A nanobody against a translation elongation factor-like protein

The target, from Anaerolineaceae, may be a single domain of the protein: MEGKKVGEVVHYYDRISVAVIDVRGALKIGDTVHFLGHGSDFQQSISSMQIENEPILQANLGDMIALKTIKPVKRGTTLYVITD

The starting nanobody: QVQLQESGGGLVQAGGSLRLSCAASGRTSILAGMGWFRQAPGKEREFVAAVNWGSGRTYYADSVKGRFTISRDNAKNTVFLQMNSLKPEDTAVYYCAGAEYFVLPGSIDVYEYWGKGTQVTVSS

Modelled complex:
Amino acid sequence: MEGKKVGEVVHYYDRISVAVIDVRGALKIGDTVHFLGHGSDFQQSISSMQIENEPILQANLGDMIALKTIKPVKRGTTLYVITD
Amino acid sequence: QVQLQESGGGLVQAGGSLRLSCAASGRTSILAGMGWFRQAPGKEREFVAAVNWGSGRTYYADSVKGRFTISRDNAKNTVFLQMNSLKPEDTAVYYCAGAEYFVLPGSIDVYEYWGKGTQVTVSS
Repeated sequence: MEGKKVGEVVHYYDRISVAVIDVRGALKIGDTVHFLGHGSDFQQSISSMQIENEPILQANLGDMIALKTIKPVKRGTTLYVITD
Repeated sequence: QVQLQESGGGLVQAGGSLRLSCAASGRTSILAGMGWFRQAPGKEREFVAAVNWGSGRTYYADSVKGRFTISRDNAKNTVFLQMNSLKPEDTAVYYCAGAEYFVLPGSIDVYEYWGKGTQVTVSS
């Protein structure tokens, strides 16, 4: 299970299951991401991403995005895109 | 850490105008955006308008689009809501709100700082 680091969780909204991600590498709809650290170790596919309520298909270095997660994640959790 | 204070509420006739102000104080540098919500008696608090603090980009609920204008004065840490063509259905307590992360401007859940509210009453 190897992947490229693509971001870090900077905040989490529990009521809507949304993580705020500081994006540090390319991330796109359809990627499988691994959330790792601070008690998290799980994978999910990316089916939607948003910047300021606008759906986007791809996020790049420097973007601050909203990403819905299947499990709660803590600030500092790292995201990796998994290559098949 | 951030305090928000609304002003400018009051009683106005239908078709009239009113301007709300919200002054932010404290650690205001952490705010990425500010907005307005409103709550009528017996209803849930609903989104009205928001502005990205850095870019000035604005967002509106469909029910107020074209009638309300949100703006900001960064030097005074103040946001304004100009309300024109007011209707009785606009009657509510209007709340100023602040968000540290402005990823979902229309979602009440991203706003962590709230004012105490100011009453707006629109008579027929």

The site spans a strand surface (target V10, H11, Y13, V18, V20 and M64 to A66), helical R15 and I16, and loops carrying Q50 to N53 and R75. The nanobody initially reaches it through CDR2 (N52, Y59) and CDR3 (Y101 to P105, D109, V110, E112). Numbering is sequential along each chain and follows no antibody scheme.

All structures and changes in binding here are computed, and none is measured. Each variant is compared with the parent sequence, the best design so far. Replacements are always in the nanobody, and target residues are marked as such.

The variant N52R + D109F + E112Y is a much poorer predicted binder. In the parent, N52 hydrogen-bonds to target E52, E112 does so to target H11, and D109 lies against target R15 and I16, forming a salt bridge with the arginine. Phenylalanine cannot make that bridge, but with no reliable pose and several replacements, the cause stays open.

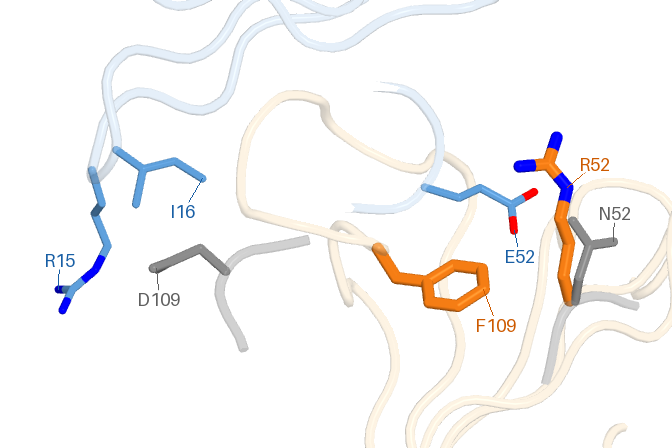
N52R and D109F laid onto the parent's pose near target R15, I16 and E52, with old side chains gray, new ones orange and target residues blue. Each close-up shows one of several predicted models, with close polar atoms joined by dashes; the description keeps to bonds found in a majority of the models.

I30S + F102P is predicted to be damaging. Position 30, in CDR1, has no stable target contact either way. Proline gives up the packing of F102 on target E52 and may constrain CDR3 awkwardly, although Y101 gains a backbone hydrogen bond to target Y13.

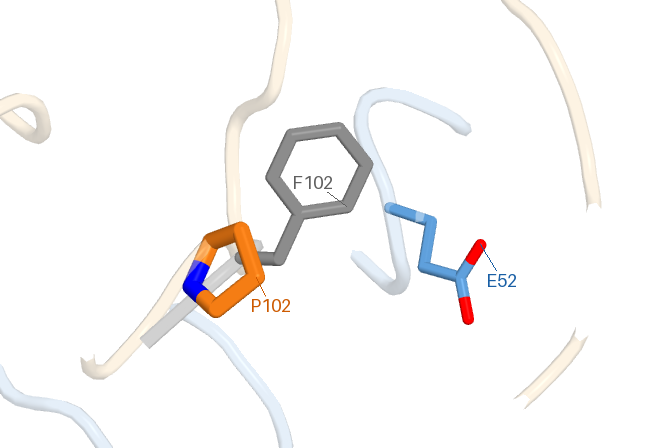
F102P beside target E52.

F102Y + L104D gives a far poorer predicted binder, with no dependable pose. Tyrosine only adds a hydroxyl to the ring beside target E52. Aspartate puts a charge where L104 rested on target V18, N53 and A66, a largely nonpolar patch, so it is the likelier culprit.

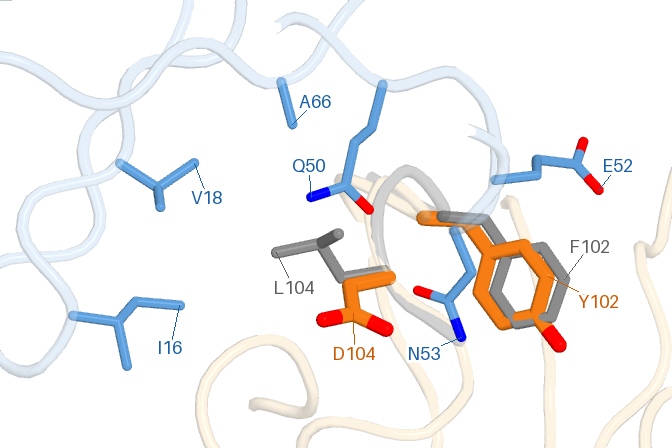
F102Y + L104D laid onto the parent's pose near target V18, E52, N53 and A66.

Y101E alone is predicted to be severely damaging. Y101 covers target V10, H11 and V20 and hydrogen-bonds to target R75. Glutamate could in principle pair with that arginine, yet no convincing pose emerges, suggesting that this surface needs the ring.

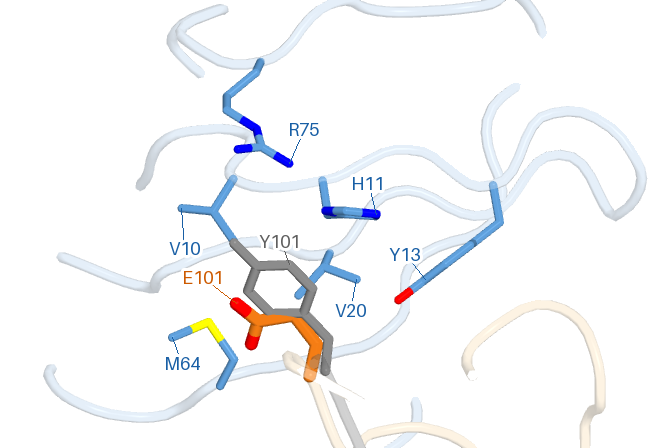
Y101E near target V10, H11, V20 and R75.

Y101F is predicted to be tolerated, performing about as well as the parent, which stays in place. The ring still covers target V10, H11 and V20, while the bond to target R75 goes with the hydroxyl. Nearby, V103 picks up target I65 and L104 loses target N53. In this setting the hydroxyl seems dispensable.

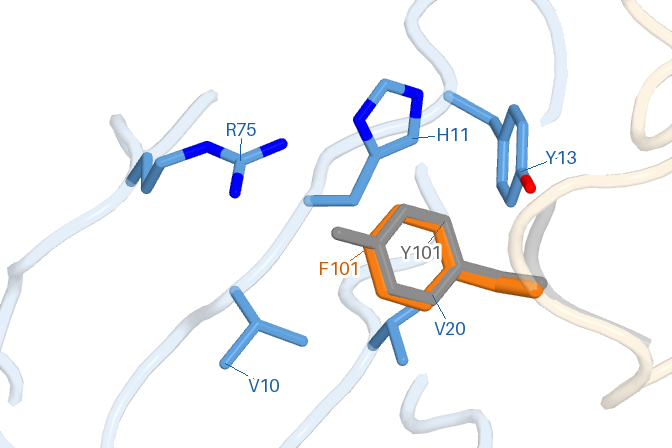
Y101F near target V10, H11, V20 and R75.

With V103N, the nanobody is a poorer predicted binder. Valine packs against target V20, M64 and A66 while its backbone pairs with that of target E52 and N53. Asparagine keeps the pairing and the A66 contact, but trades the V20 and M64 packing for a hydrogen bond to the M64 backbone. That bond apparently does not repay the lost hydrophobic contact.

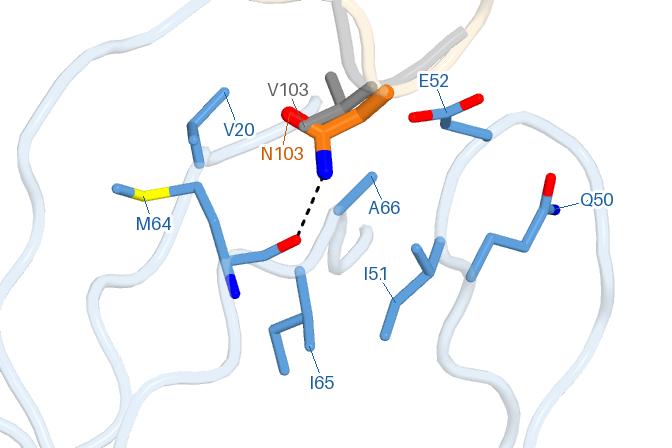
V103N near target V20, E52, M64 and A66.

Y59S + L104F is predicted to be highly damaging, and the model cannot place it reliably. Serine removes the ring that packed on target E52 and is probably too short to keep its hydrogen bond. Phenylalanine may crowd the leucine's place by target V18 and A66. Either could be responsible.

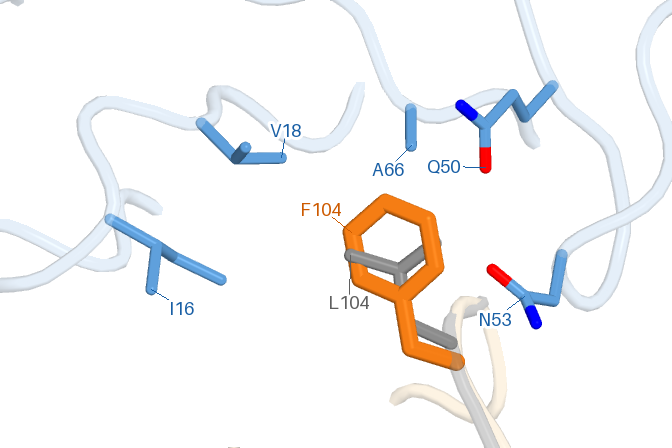
L104F near target V18, N53 and A66.

P105Y + V110L makes a poorer predicted binder. P105 lay against target E52 and N53, and V110 against target Y13. Both new side chains are larger and might fit less well, but the pose is too uncertain to tell.

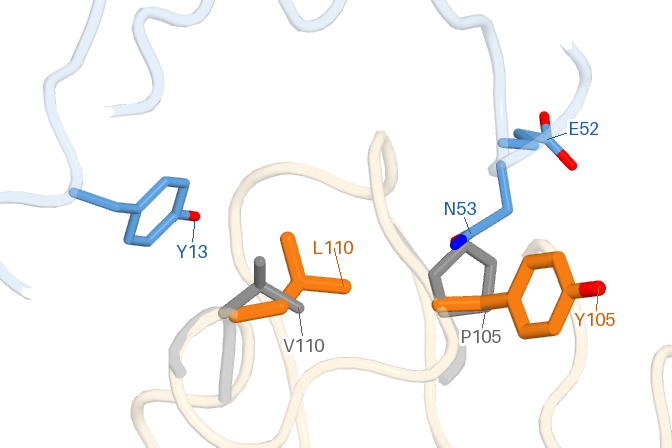
P105Y + V110L near target Y13, E52 and N53.

Y59W + G106N is predicted to be advantageous and becomes the parent sequence. Tryptophan keeps the packing on target E52 without tyrosine's hydrogen bond. Where glycine only grazed target N53, asparagine packs and hydrogen-bonds. Binder R57 also gains a salt bridge to target E52 and V103 reaches target I65, while F102 and L104 loosen from target E52 and N53, respectively. A better polar match to this loop may explain the gain, though neither replacement is tested alone.

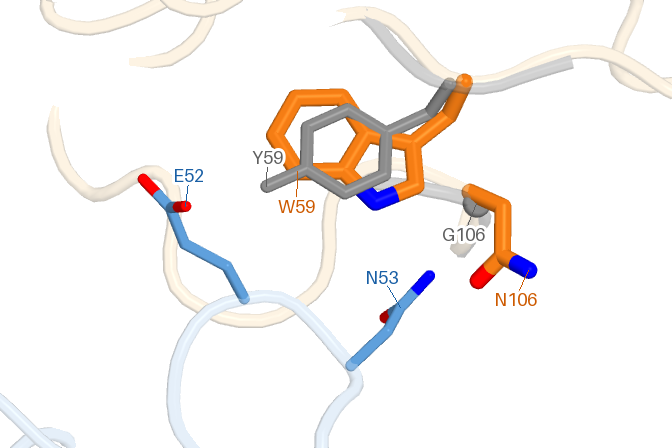
Y59W + G106N beside target E52 and N53.

A99R + V103I + P105H is a much poorer predicted binder and yields no trustworthy pose. A99 had no lasting target contact, whereas V103 sat against target V20 and M64 to A66, and P105 against target E52 and N53. All the side chains grow, so crowding is plausible, but its source is unclear.

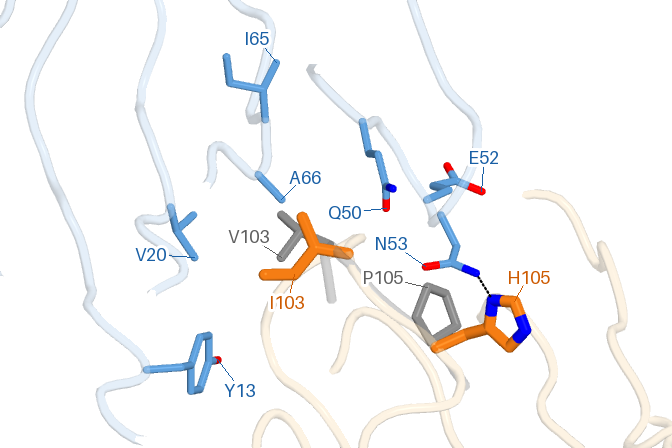
V103I and P105H near target V20, E52, N53 and A66.

F102G is predicted to be damaging. Old and new residues both merely brush target E52, so the contacts offer no explanation. Glycine may make the backbone too flexible between the closely packed Y101 and V103.

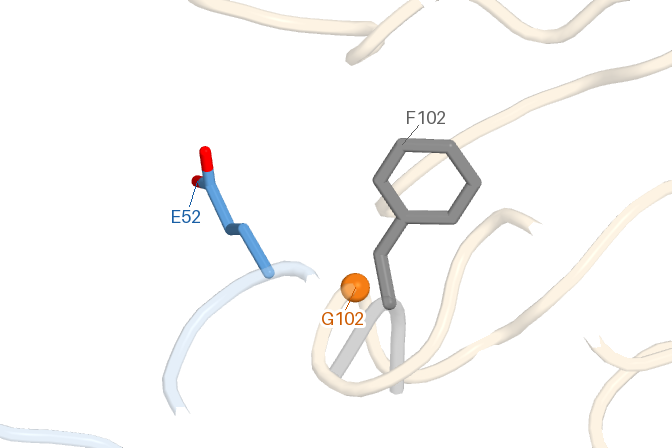
F102G beside target E52.

F102A + V103I also gives a poorer predicted binder. Alanine, like phenylalanine, hardly meets target E52. Isoleucine keeps the backbone pairing and the packing on target V20 and A66 but loses target M64 and I65. A larger hydrophobic side chain need not fit better, and valine's shape may suit this spot more closely.

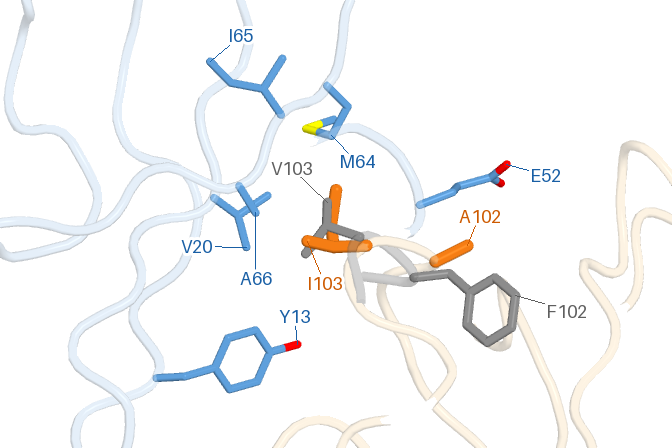
F102A + V103I near target V20, E52, M64, I65 and A66.

A99R + F102A is a better predicted binder, and both replacements are carried forward. Neither position makes a firm target contact, before or after. Elsewhere, S55 hydrogen-bonds to target E52, W59 packs on target N53, and Y101 bonds to the backbone of target V10, while V103's backbone pairing and N106's bond to target N53 disappear. The benefit may come indirectly from loop shape. The result also casts suspicion on V103I, which accompanied each of these replacements earlier.

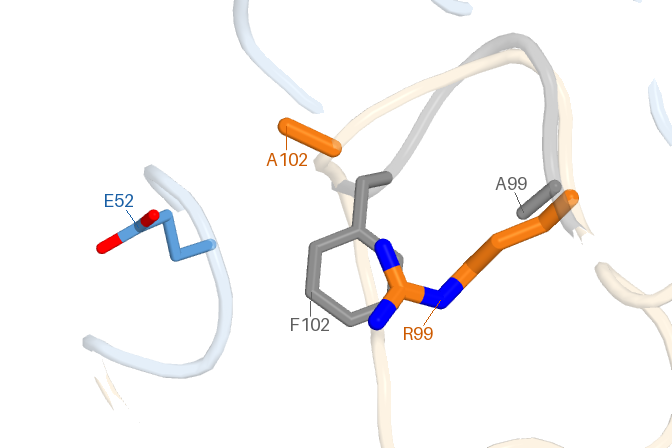
A99R + F102A near target E52.

N52K + R57N is predicted to be strongly damaging. Lysine turns the hydrogen bond with target E52 into a salt bridge with packing, but asparagine abandons R57's bridges to target E52 and E54. The contacts just gained by S55, W59 and Y101 vanish too. A new charge pair seems unable to make up for disturbing this wider network.

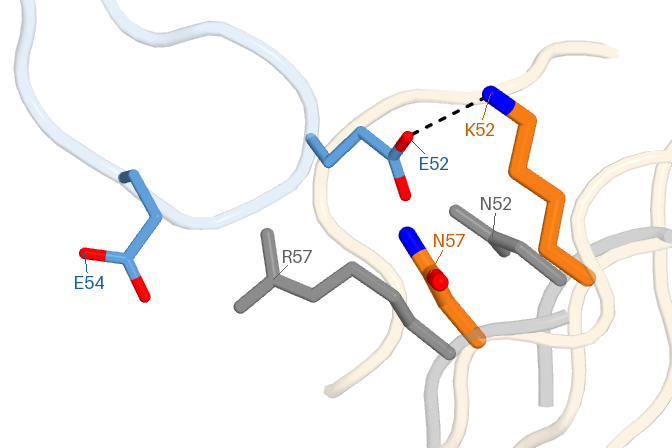
N52K + R57N near target E52 and E54.

E112D is predicted to be advantageous and enters the parent sequence. By now E112 has no stable target contact, and the shorter aspartate, with the same charge, only skims target Y13. These contacts do not account for the gain.

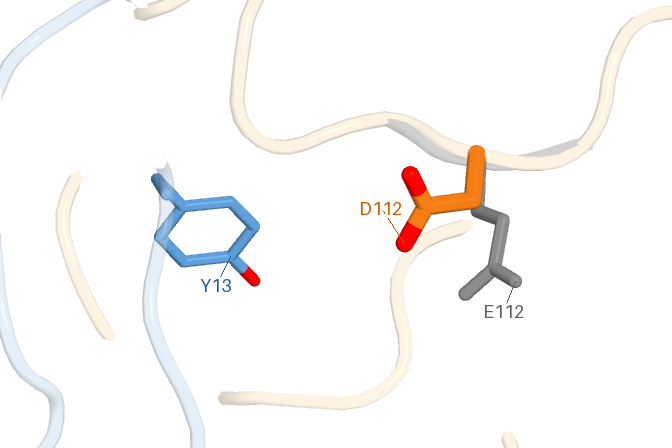
E112D near target Y13.

E100R + P105H + S107T gives a better predicted binder and becomes the parent. Unlike the glutamate, which had no regular contact, R100 hydrogen-bonds to target H11, despite lying near the like charge of target R75. Histidine retains proline's packing on target E52 and N53 and adds hydrogen bonds to both, while position 107 still only brushes target I16. R99 now forms a salt bridge with target E52, and A102 packs and pairs backbones with it, as S55 and R57 release it and W59 leaves target N53. CDR3 appears to take over much of the hold on this loop, though no single replacement can be credited.

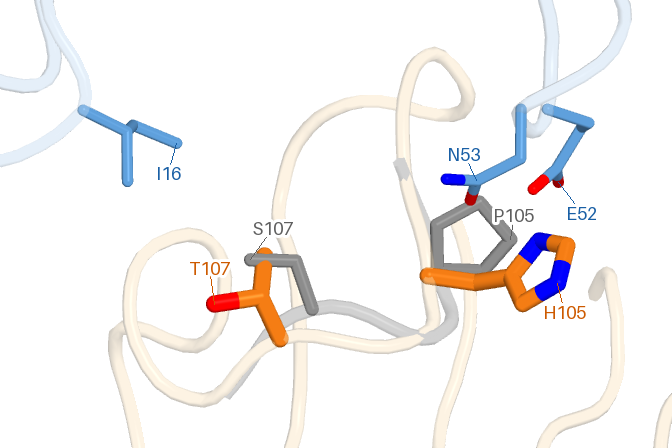
P105H and S107T near target I16, E52 and N53.

Y101F, made in this parent, is a far poorer predicted binder. The ring keeps target V10, H11 and V20 but loses target M64. A102's backbone bond to target E52 breaks, H105 shifts to backbone-mediated bonds with that residue, and N106 adds a backbone bond to target N53. The hydroxyl may now help seat the remodelled loop, so a replacement tolerated earlier can be costly later.

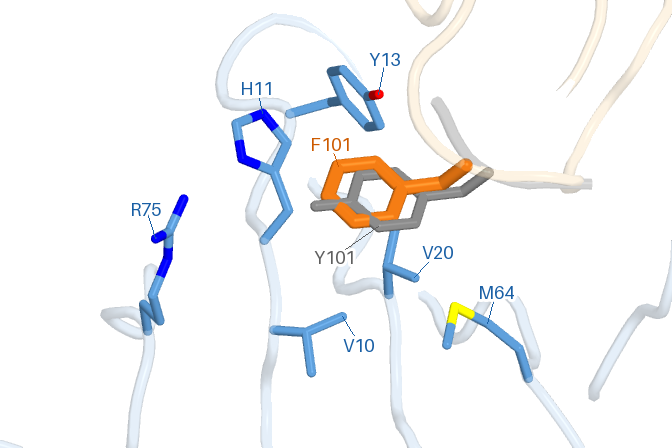
Y101F near target V10, H11, V20 and M64.

R99W + V110P is predicted to be very damaging, with no credible pose. Tryptophan cannot keep R99's salt bridge to target E52, and proline restricts the backbone where V110 packed on target Y13. Both could contribute.

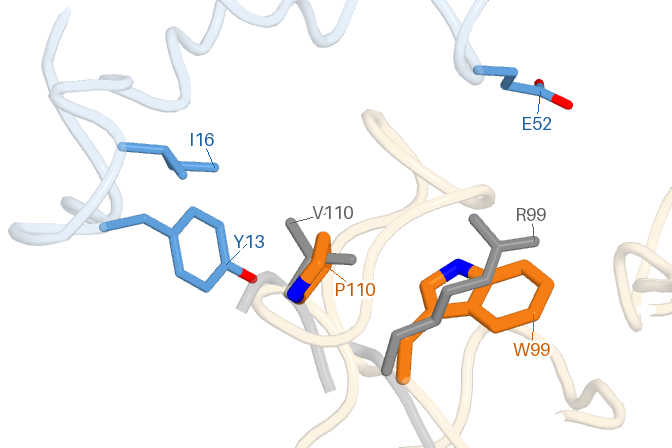
R99W + V110P near target Y13 and E52.

The best design overall carries Y59W + A99R + E100R + F102A + P105H + G106N + S107T + E112D. It has a confidently modelled interface and is a far better predicted binder than the start.

Its sequence: QVQLQESGGGLVQAGGSLRLSCAASGRTSILAGMGWFRQAPGKEREFVAAVNWGSGRTWYADSVKGRFTISRDNAKNTVFLQMNSLKPEDTAVYYCAGRRYAVLHNTIDVYDYWGKGTQVTVSS

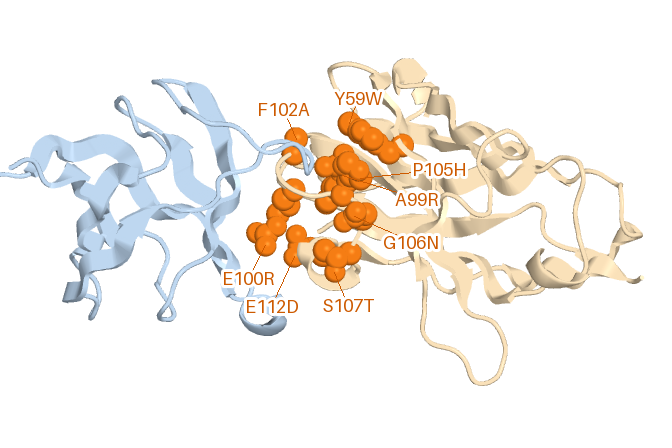
The final complex, with the target pale blue, the nanobody pale orange and side chains that differ from the start as orange spheres.

The predictions favor a hydrophobic CDR3 core on the target's strands: tyrosine at 101 over target V10, H11, V20 and M64, valine at 103 against target V20 and M64 to A66, and leucine at 104 by target V18 and A66. Around target E52 and N53, they favor backbone pairing from A102 and V103, polar partners in N52, H105 and N106, a positive R99 and an aromatic W59. At the edges, the best design places R100 by target H11, D109 against target R15 and V110 on target Y13, and favors aspartate at 112, though most of these preferences rest on combined replacements.

The predictions argue against charged or polar side chains in the core, glycine at 102, and removing the Y101 hydroxyl from the final loop. Less certainly, they discourage proline at 102 or 110, extra bulk at 103 or 104, and giving up the salt bridges to target E52 and R15.